# A nanobody against the non-repeat domain of a bacterial acyltransferase

This site asks a binder to cover nonpolar side chains on two helices while also accommodating the glutamates and exposed backbone groups around them, which are costly to take out of water without a partner. The target is the UDP-3-O-[3-hydroxymyristoyl] glucosamine N-acyltransferase non-repeat region domain-containing protein of a Chitinophagaceae bacterium, and the binder is a 123-residue nanobody. All structures, and all judgments of whether a change strengthens, weakens or preserves binding, are computed rather than measured.

Target sequence: MKFDKPVPLTEIAALINAELIGNTTAMATGLNEIHKVEHGDLVFVDHPKYYDTCIRSAASFIIINKQTDFPEEKALLITPDPFEAYQTLVRHFRPFMPSMKMISETSSAGEGMPRANE

Starting nanobody: QVQLVESGGGLVQAGGSLRLSCAASGRTFSELYMAWFRQAPGKEREFVAAVSPTDYTRYADSVKGRFTISRDNAKNTVFLQMNSLKPEDTAVYYCAAKTLVQVGIRYRVEQYWGQGTQVTVSS

Computed backbone of the complex, before any changes:
Amino acid sequence: MKFDKPVPLTEIAALINAELIGNTTAMATGLNEIHKVEHGDLVFVDHPKYYDTCIRSAASFIIINKQTDFPEEKALLITPDPFEAYQTLVRHFRPFMPSMKMISETSSAGEGMPRANE
Amino acid sequence: QVQLVESGGGLVQAGGSLRLSCAASGRTFSELYMAWFRQAPGKEREFVAAVSPTDYTRYADSVKGRFTISRDNAKNTVFLQMNSLKPEDTAVYYCAAKTLVQVGIRYRVEQYWGQGTQVTVSS
């Protein structure tokens, strides 16, 4: 999924209520699952077994549930629930798309701006 | 460090319109993620609408098509245009802001709230 325009990493971190570390002035250009990631993409990981795969991928920015070592040109967005954070971003940036059924089905109930009252 | 002051609340008849304003100070406004929440008596505070620093907007399903959020970076102000008001829109409306603050090597989200403005919709 590509964004219509580059989005500041600080805006993404605020939207998903994540802590940000690393290349904090960078701009994200999209998000994808690990199989399709490109430079400028966000990816998520929530299981330590897959941390190294995501960190070594083409993804520039990793939504992750625990701080870990990473290349200095990348950034971590640290949140307790990377999967929910990723789904929030997909829903936030995606225009209405009748063919994108799976992500829409799993997260339709949580569509408001989450955690603004926390 | 961020101060939020709401205005524009009041009493309006069902079907009417109101425009709420929220003036922000204390940080660079163009970096703030801005939102409106509301709380009716005896209920929990609920999300209404948000606008990002790059003008992405979100709305609660209950207000889609009736409410419009916007921001004016020159005036450090976010607005909520409320049309086709219903008695169930009666609540205290709160302005909220999120931004990142550097704490050591990390940037953490901080969230700020205004005092609220009362909106009452009579039938």
């Amino acid at each position: 999924m590509k964004f219509d325009k580059p989005v500041p990493l600080t805006e993404i971190a605020a939207l998903i209520n994540a802590e940000l570390i690393g290349n904090t002035t960078a701009m994200a250009t999209g998000l994808n699952e690990i199989h399709k990631v490109e430079h400028g993409d966000l990816v998520f990981v929530d299981h330590p077994k897959y941390y190294d795969t995501c960190i070594r991928s083409a993804a520039s920015f990793i939504i992750i549930n625990k701080q870990t070592d990473f290349p200095e040109e990348k950034a971590l967005l640290i949140t307790p629930d990377p999967f929910e954070a990723y789904q929030t971003l997909v829903r936030h940036f995606r225009p209405f798309m009748p063919s994108m059924k799976m992500i829409s089905e799993t997260s339709s109930a949580g569509e408001g701006m989450p955690r603004a009252n926390e | 460090q961020v101060q939020l002051v709401e205005s524009g609340g009041g009493l309006v008849q069902a079907g009417g319109s109101l425009r709420l304003s929220c003036a922000a100070s204390g940080r660079t406004f163009s970096e703030l993620y801005m939102a409106w929440f509301r709380q009716a008596p005896g209920k929990e505070r609920e999300f209404v609408a948000a606008v990002s620093p790059t003008d992405y907007t979100r709305y609660a399903d209950s207000v889609k098509g009736r409410f419009t959020i916007s921001r004016d970076n020159a005036k450090n102000t976010v607005f909520l245009q409320m049309n086709s008001l219903k008695p169930e829109d009666t609540a205290v409306y709160y302005c909220a802001a999120k931004t990142l603050v550097q704490v050591g090597i990390r940037y953490r989200v901080e969230q700020y709230w205004g005092q609220g403005t009362q909106v009452t919709v009579s039938s």

Numbering runs sequentially along each chain, without an antibody scheme. Each candidate is made from and compared with the template, the best design so far. Target residues are marked as such, and all others belong to the binder.

## CDR1, CDR2 and the target helices

The first candidate changes Tyr33 to Leu in CDR1 and Ala50 to Asn in CDR2, and is favored by the calculation. Tyr33 rests against target Leu15, whereas Leu33 covers target Ala14 as well. Asn50 just reaches target Leu15 and His92, where alanine has no lasting contact. A closer nonpolar fit on the helix may contribute, although neither replacement is tested alone. Both enter the template.

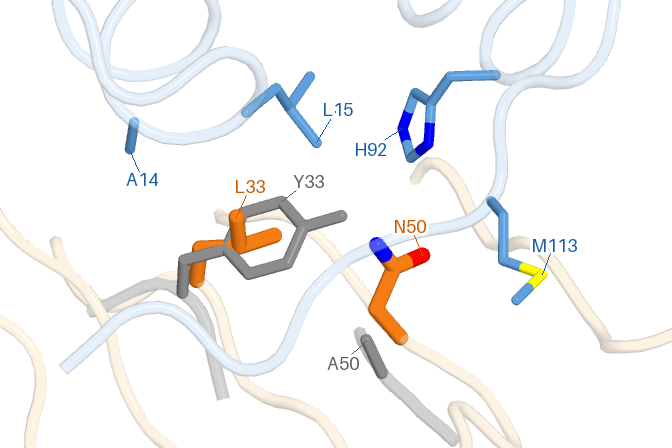
Tyr33 to Leu and Ala50 to Asn near target Ala14, Leu15 and His92, with old side chains in gray, new ones in orange and target residues in blue. Only one of the repeated predictions is pictured each time, with dashes for its possible hydrogen bonds; the text follows the consensus of the predictions, so the two can differ.

Replacing Pro53 with Lys in CDR2 is predicted to be damaging. Lysine retains the contact with target Glu11, adds one with target Pro8 and hydrogen-bonds to target Thr10. These gains do not explain the result, which may reflect the loss of proline's restraint on the loop. Pro53 stays.

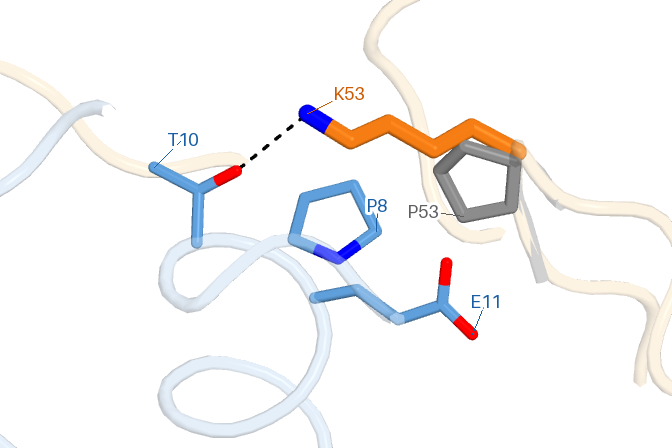
Pro53 to Lys beside target Pro8, Thr10 and Glu11.

Ser52 to Leu, also in CDR2, is predicted to be advantageous. Serine hydrogen-bonds to target Glu11, while leucine lies against target His92 and Phe93, and Asn50 gains a hydrogen bond to that histidine. Covering the two rings, together with the new bond, appears to outweigh the lost polar contact. Leu52 is carried forward.

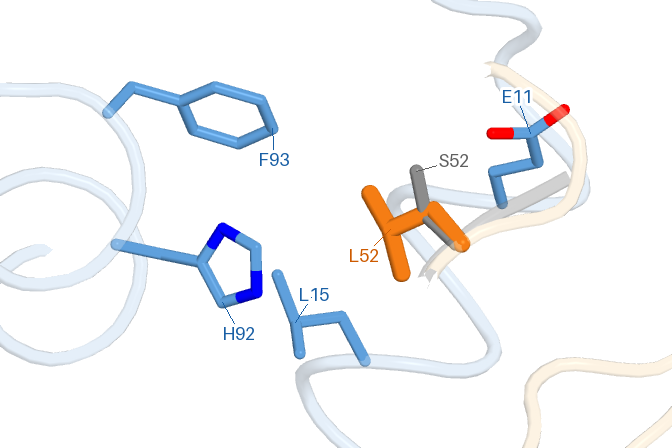
Ser52 to Leu among target Glu11, Leu15, His92 and Phe93.

Tyr56 to Phe in CDR2, paired with Thr99 to Val in CDR3, is predicted to be tolerated without gain, so the template stands. Removing the hydroxyl eliminates hydrogen bonds to the backbone of target Asp4 and Lys5, but the ring sits against both residues and against target Val7 and Phe93. Position 99 has no persistent contact in either form.

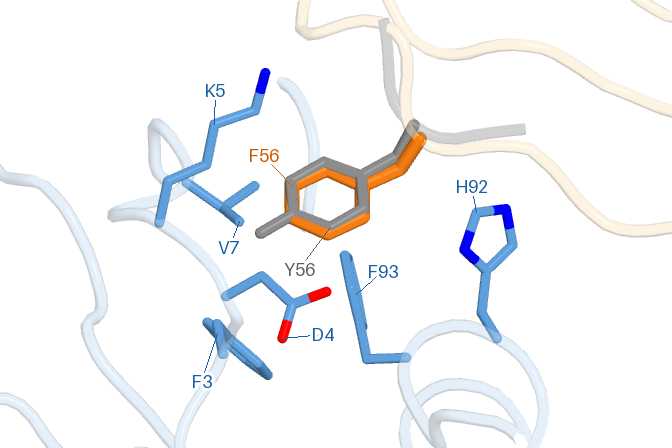
Tyr56 to Phe beside target Asp4, Lys5, Val7 and Phe93.

## CDR3 and the neighboring loops

The calculation disfavors a candidate combining Asn50 to Ala, Thr99 to Val and Leu100 to Ala, and it is dropped. Ala50 cannot hydrogen-bond to target His92, and Val99 only grazes target Ala14. In CDR3, Leu100 spans target Thr10, Ala13, Ala14 and Leu20, while alanine reaches only the threonine. New contacts from Leu52, Lys98 and Tyr107 evidently do not compensate, but the cost cannot be assigned to one replacement.

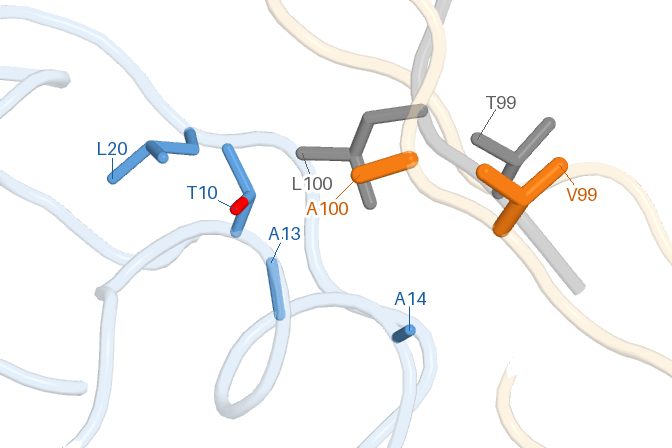
Leu100 to Ala and Thr99 to Val near target Thr10, Ala13, Ala14 and Leu20.

Lys98 to Gln, Arg106 to Asn and Val109 to Ser, all in CDR3, are together predicted to be severely damaging. In the template, Lys98 hydrogen-bonds to target Asn17 and the backbone of target Ala14, near a helix end where carbonyls can suit a positive charge. Arg106 forms a salt bridge with target Glu19 and a hydrogen bond with target Gln67, and Val109 touches target Asn17. Losing two positive charges is a plausible cause, but this rejected candidate has no reliable modelled pose to confirm it.

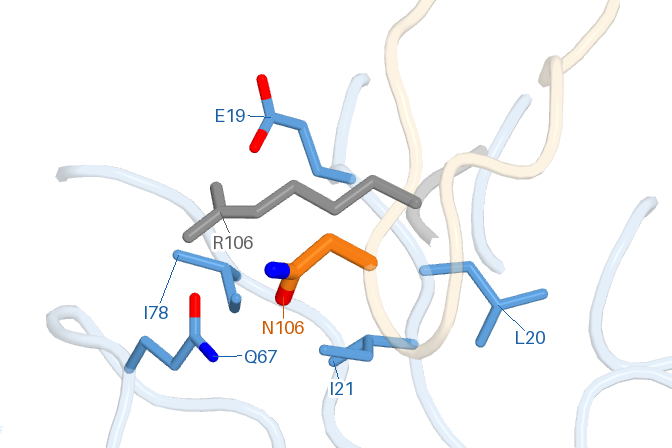
Arg106 to Asn, laid onto the template's pose, near target Glu19, Ile21 and Gln67.

Combining Leu52 to Asn, Tyr56 to Phe and Lys98 to Pro is strongly disfavored, and the template is retained. The binder can no longer be placed with confidence. Proline cannot supply the hydrogen bonds of Lys98 and may distort CDR3, while asparagine is probably a poorer cover for target His92 and Phe93. Either is a likelier cause than the previously tolerated Phe56.

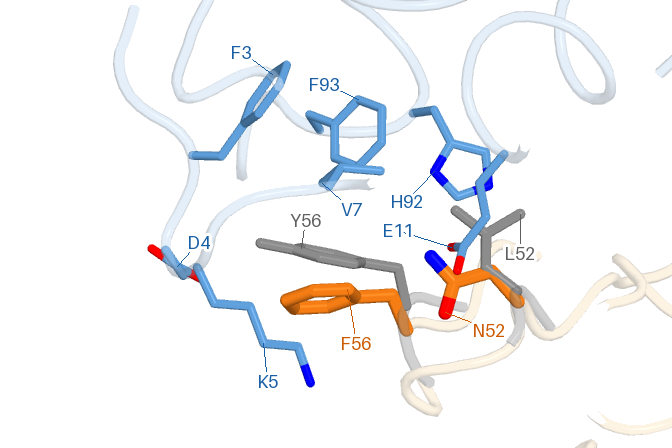
Tyr56 to Phe and Leu52 to Asn, laid onto the template's pose, near target Lys5, Val7, His92 and Phe93.

With Leu33 to Ile and Leu100 to Met, predicted binding is about unchanged, and neither is adopted. Ile33 keeps target Ala14 and Leu15 and adds target Glu11. Met100 holds the same helix contacts as leucine but loses target Leu20. Elsewhere, Lys98 gains a backbone hydrogen bond and Thr54 loses one. The helix face seems to accept nonpolar side chains of several shapes.

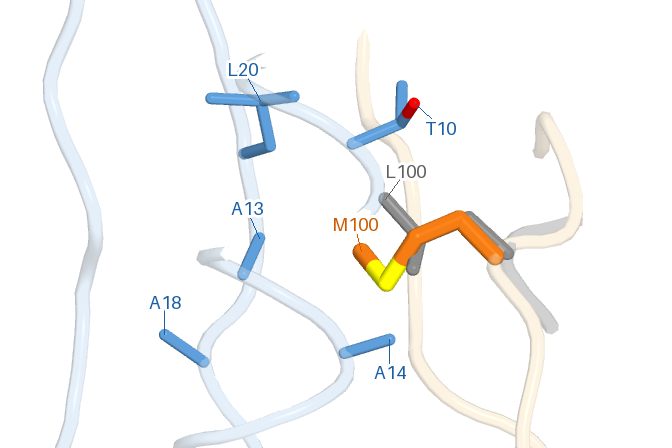
Leu100 to Met beside target Thr10, Ala13, Ala14 and Leu20.

## The CDR2 margin and the helix face

The CDR2 replacements Pro53 to Gln, Thr54 to Asp and Arg58 to Lys are predicted to be very damaging as a set and are discarded. Thr54 makes backbone hydrogen bonds with target Lys5 and Glu11 and a further bond to that glutamate. Asp54 merely touches target Lys5, although Gln53 picks up a backbone bond with target Glu11. Lys58 lacks the arginine's salt bridge to target Glu118. The broken network, a carboxylate near a glutamate and the missing proline could all contribute.

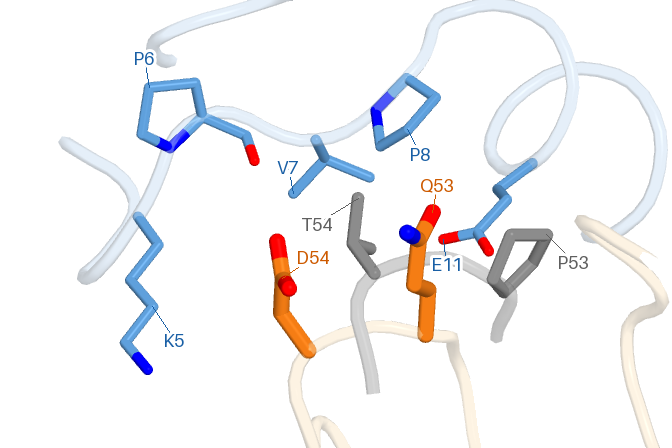
Thr54 to Asp and Pro53 to Gln near target Lys5, Pro8 and Glu11.

Met34 to Ile in CDR1, together with Tyr56 to Phe, is neutral in the calculation and is not kept. Neither residue at position 34 engages the target consistently, and Phe56 again preserves the ring contacts without the hydrogen bonds.

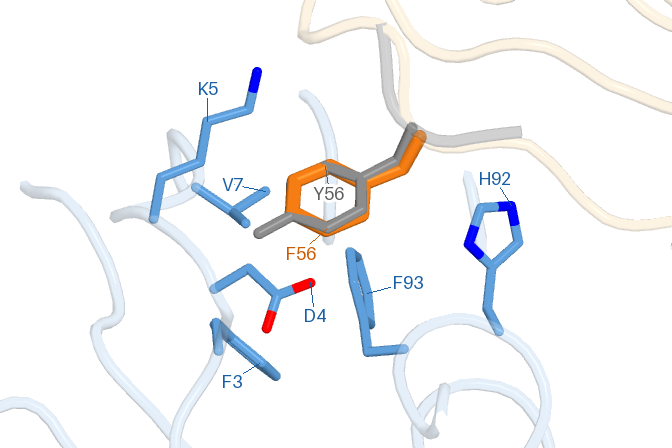
Tyr56 to Phe with target Asp4, Lys5, Val7 and Phe93.

The calculation heavily disfavors Leu33 to Phe with Lys98 to Leu and Val109 to Met, so the template stays. No dependable pose emerges. Leucine cannot reproduce the lysine's hydrogen bonds, and the larger residues at 33 and 109 may crowd target Ala14, Leu15 and Asn17. This is the third severe loss involving Lys98, which suggests that it matters, though each case includes other replacements.

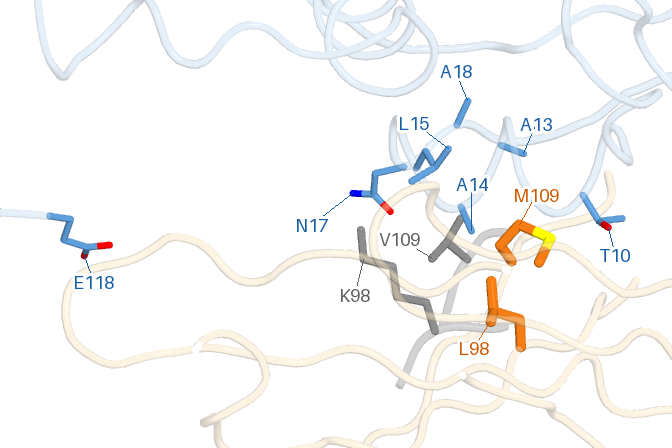
Val109 to Met and Lys98 to Leu, laid onto the template's pose, near target Ala14, Leu15 and Asn17.

## The target strand and the aromatic patch

Asn50 to His with Tyr107 to Glu in CDR3 is predicted to be damaging and is set aside. His50 still hydrogen-bonds to target His92, but Leu52 loses contact with that ring, as does framework Phe47 with target Glu118. Glu107 retains the backbone pairing with target Leu20 and adds a hydrogen bond to target Thr24. Histidine may displace Leu52, or an acid may be unwelcome near target Glu19; the contacts do not settle which.

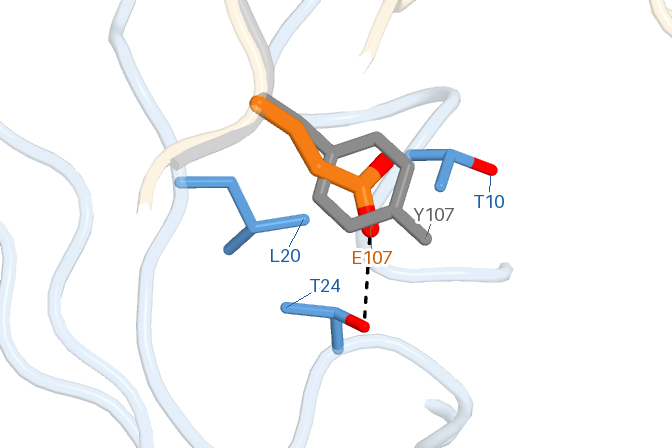
Tyr107 to Glu beside target Thr10, Leu20 and Thr24.

A candidate carrying Asp55 to Gln, Tyr107 to Met and Arg108 to His is predicted to be tolerated but does not displace the template. Position 55 in CDR2 only brushes target Lys5 either way. Met107 keeps the backbone pairing and lies against target Thr10, Leu20 and Thr24. His108 exchanges a salt bridge with target Glu19 for a hydrogen bond, a loss perhaps offset by added contact of Arg106 with target Glu19 and Ile21.

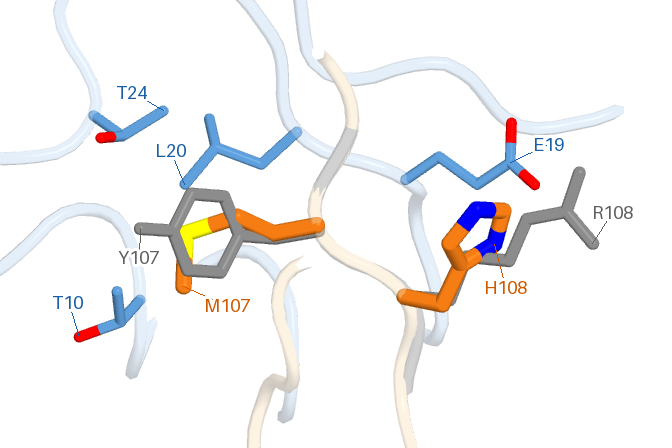
Tyr107 to Met and Arg108 to His near target Thr10, Glu19, Leu20 and Thr24.

Tyr56 to Phe alone leaves computed binding about the same, and the template keeps tyrosine. The bonds to the backbone of target Asp4 and Lys5 disappear while the ring stays seated. The hydroxyl therefore seems to add little, possibly because water serves those backbone groups equally well.

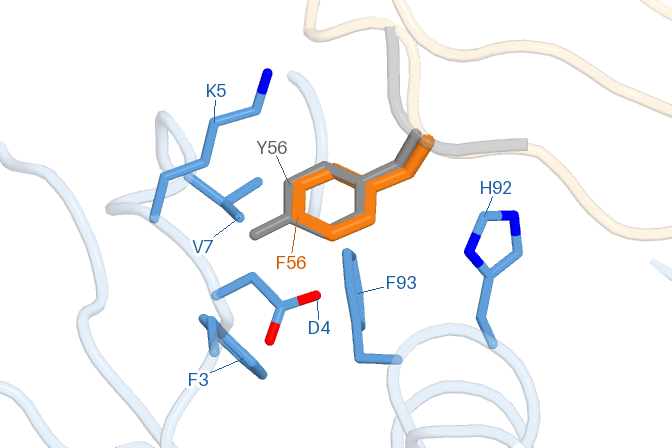
Tyr56 to Phe near target Asp4, Lys5, Val7 and Phe93.

Glu31 to Asp in CDR1, Tyr56 to Phe and Leu100 to Ala are jointly favored by the calculation and form the new template. Position 31 has no stable target contact, and Phe56 behaves as before. Ala100 touches only target Thr10, but its neighbors adjust: Lys98 adds a bond to the backbone of target Leu15, Tyr107 reaches target Thr10, and Arg106 takes over target Ile21 from Ile105. CDR3 may settle better around the smaller residue. However, similar Lys98 and Tyr107 gains occur in the disfavored Ala100 candidate that lacks Asn50, so the credit belongs to the combination.

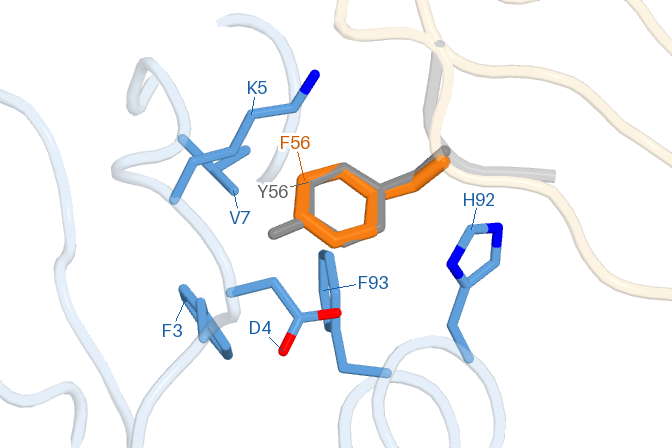
Tyr56 to Phe among target Asp4, Lys5, Val7 and Phe93.

Thr54 to Ser with Phe56 to Tyr makes no appreciable difference to predicted binding and is not adopted. Serine loses some packing against target Glu11 but preserves the threonine's hydrogen bonds, and Tyr56 regains its bonds to the target backbone. At position 54, the hydroxyl appears more useful than the methyl group.

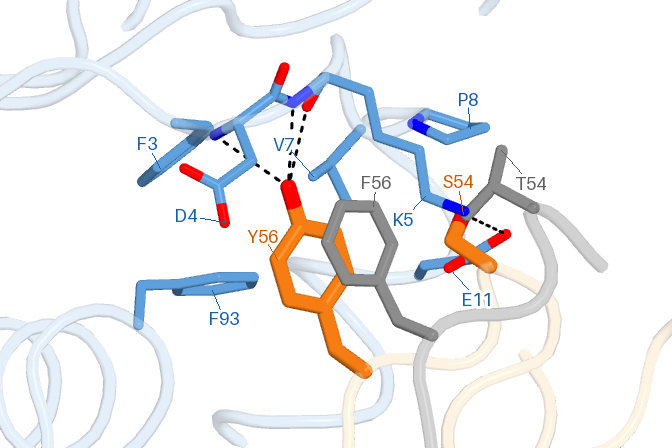
Phe56 to Tyr and Thr54 to Ser near target Asp4, Lys5, Glu11 and Phe93.

Changing Ala100 to Gly, Ile105 to Leu and Tyr107 to Asp is predicted to be severely damaging, and the candidate is rejected. Its pose is too uncertain to interpret. In the template, Ala100 touches target Thr10, Ile105 makes only glancing contact, and Tyr107 covers target Thr10, Leu20 and Thr24. Aspartate would put a short, charged group on that surface, and glycine may loosen the loop.

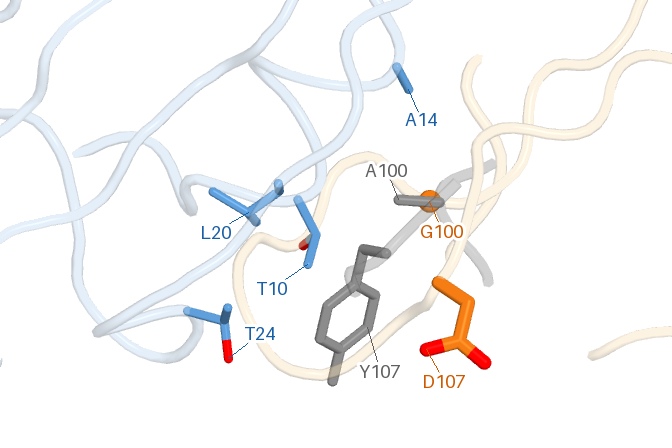
Tyr107 to Asp and Ala100 to Gly, laid onto the template's pose, near target Thr10, Ala14, Leu20 and Thr24.

## The interface as a whole

The best design carries Glu31 to Asp, Tyr33 to Leu, Ala50 to Asn, Ser52 to Leu, Tyr56 to Phe and Leu100 to Ala. The calculation favors it over the start by a large margin and models its interface confidently.

Final nanobody: QVQLVESGGGLVQAGGSLRLSCAASGRTFSDLLMAWFRQAPGKEREFVANVLPTDFTRYADSVKGRFTISRDNAKNTVFLQMNSLKPEDTAVYYCAAKTAVQVGIRYRVEQYWGQGTQVTVSS

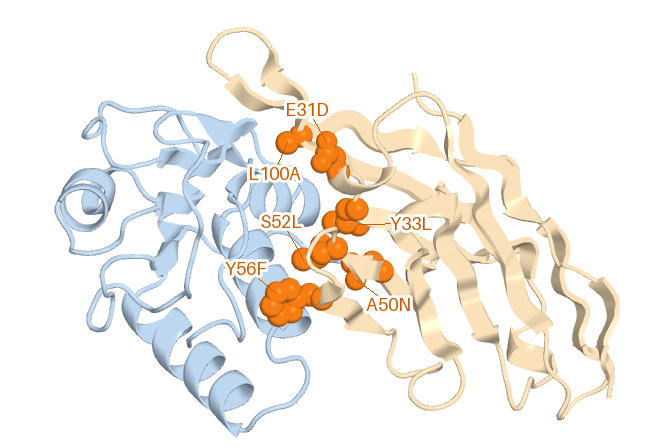
The final complex, with the target in pale blue, the binder in pale orange and side chains that differ from the start as orange spheres.

The predictions favor nonpolar cover for the helices: Leu or Ile at 33 against target Ala14 and Leu15, Leu52 against target His92 and Phe93, and Phe or Tyr at 56 beside target Val7 and Phe93. Position 100 need not be large, since alanine serves in the best combination.

Around this core, they favor Asn50 bonded to target His92, Pro53 followed by Thr or Ser at target Glu11, and Lys98 at the helix end by target Ala14, Leu15 and Asn17. Along the strand, they favor Tyr or Met at 107, paired through its backbone with target Leu20, while Arg106 and either Arg or His at 108 meet target Glu19.

They argue against replacing Pro53 or Lys98 and against acidic residues at 54 or 107, although only the warning about Pro53 rests on an isolated replacement.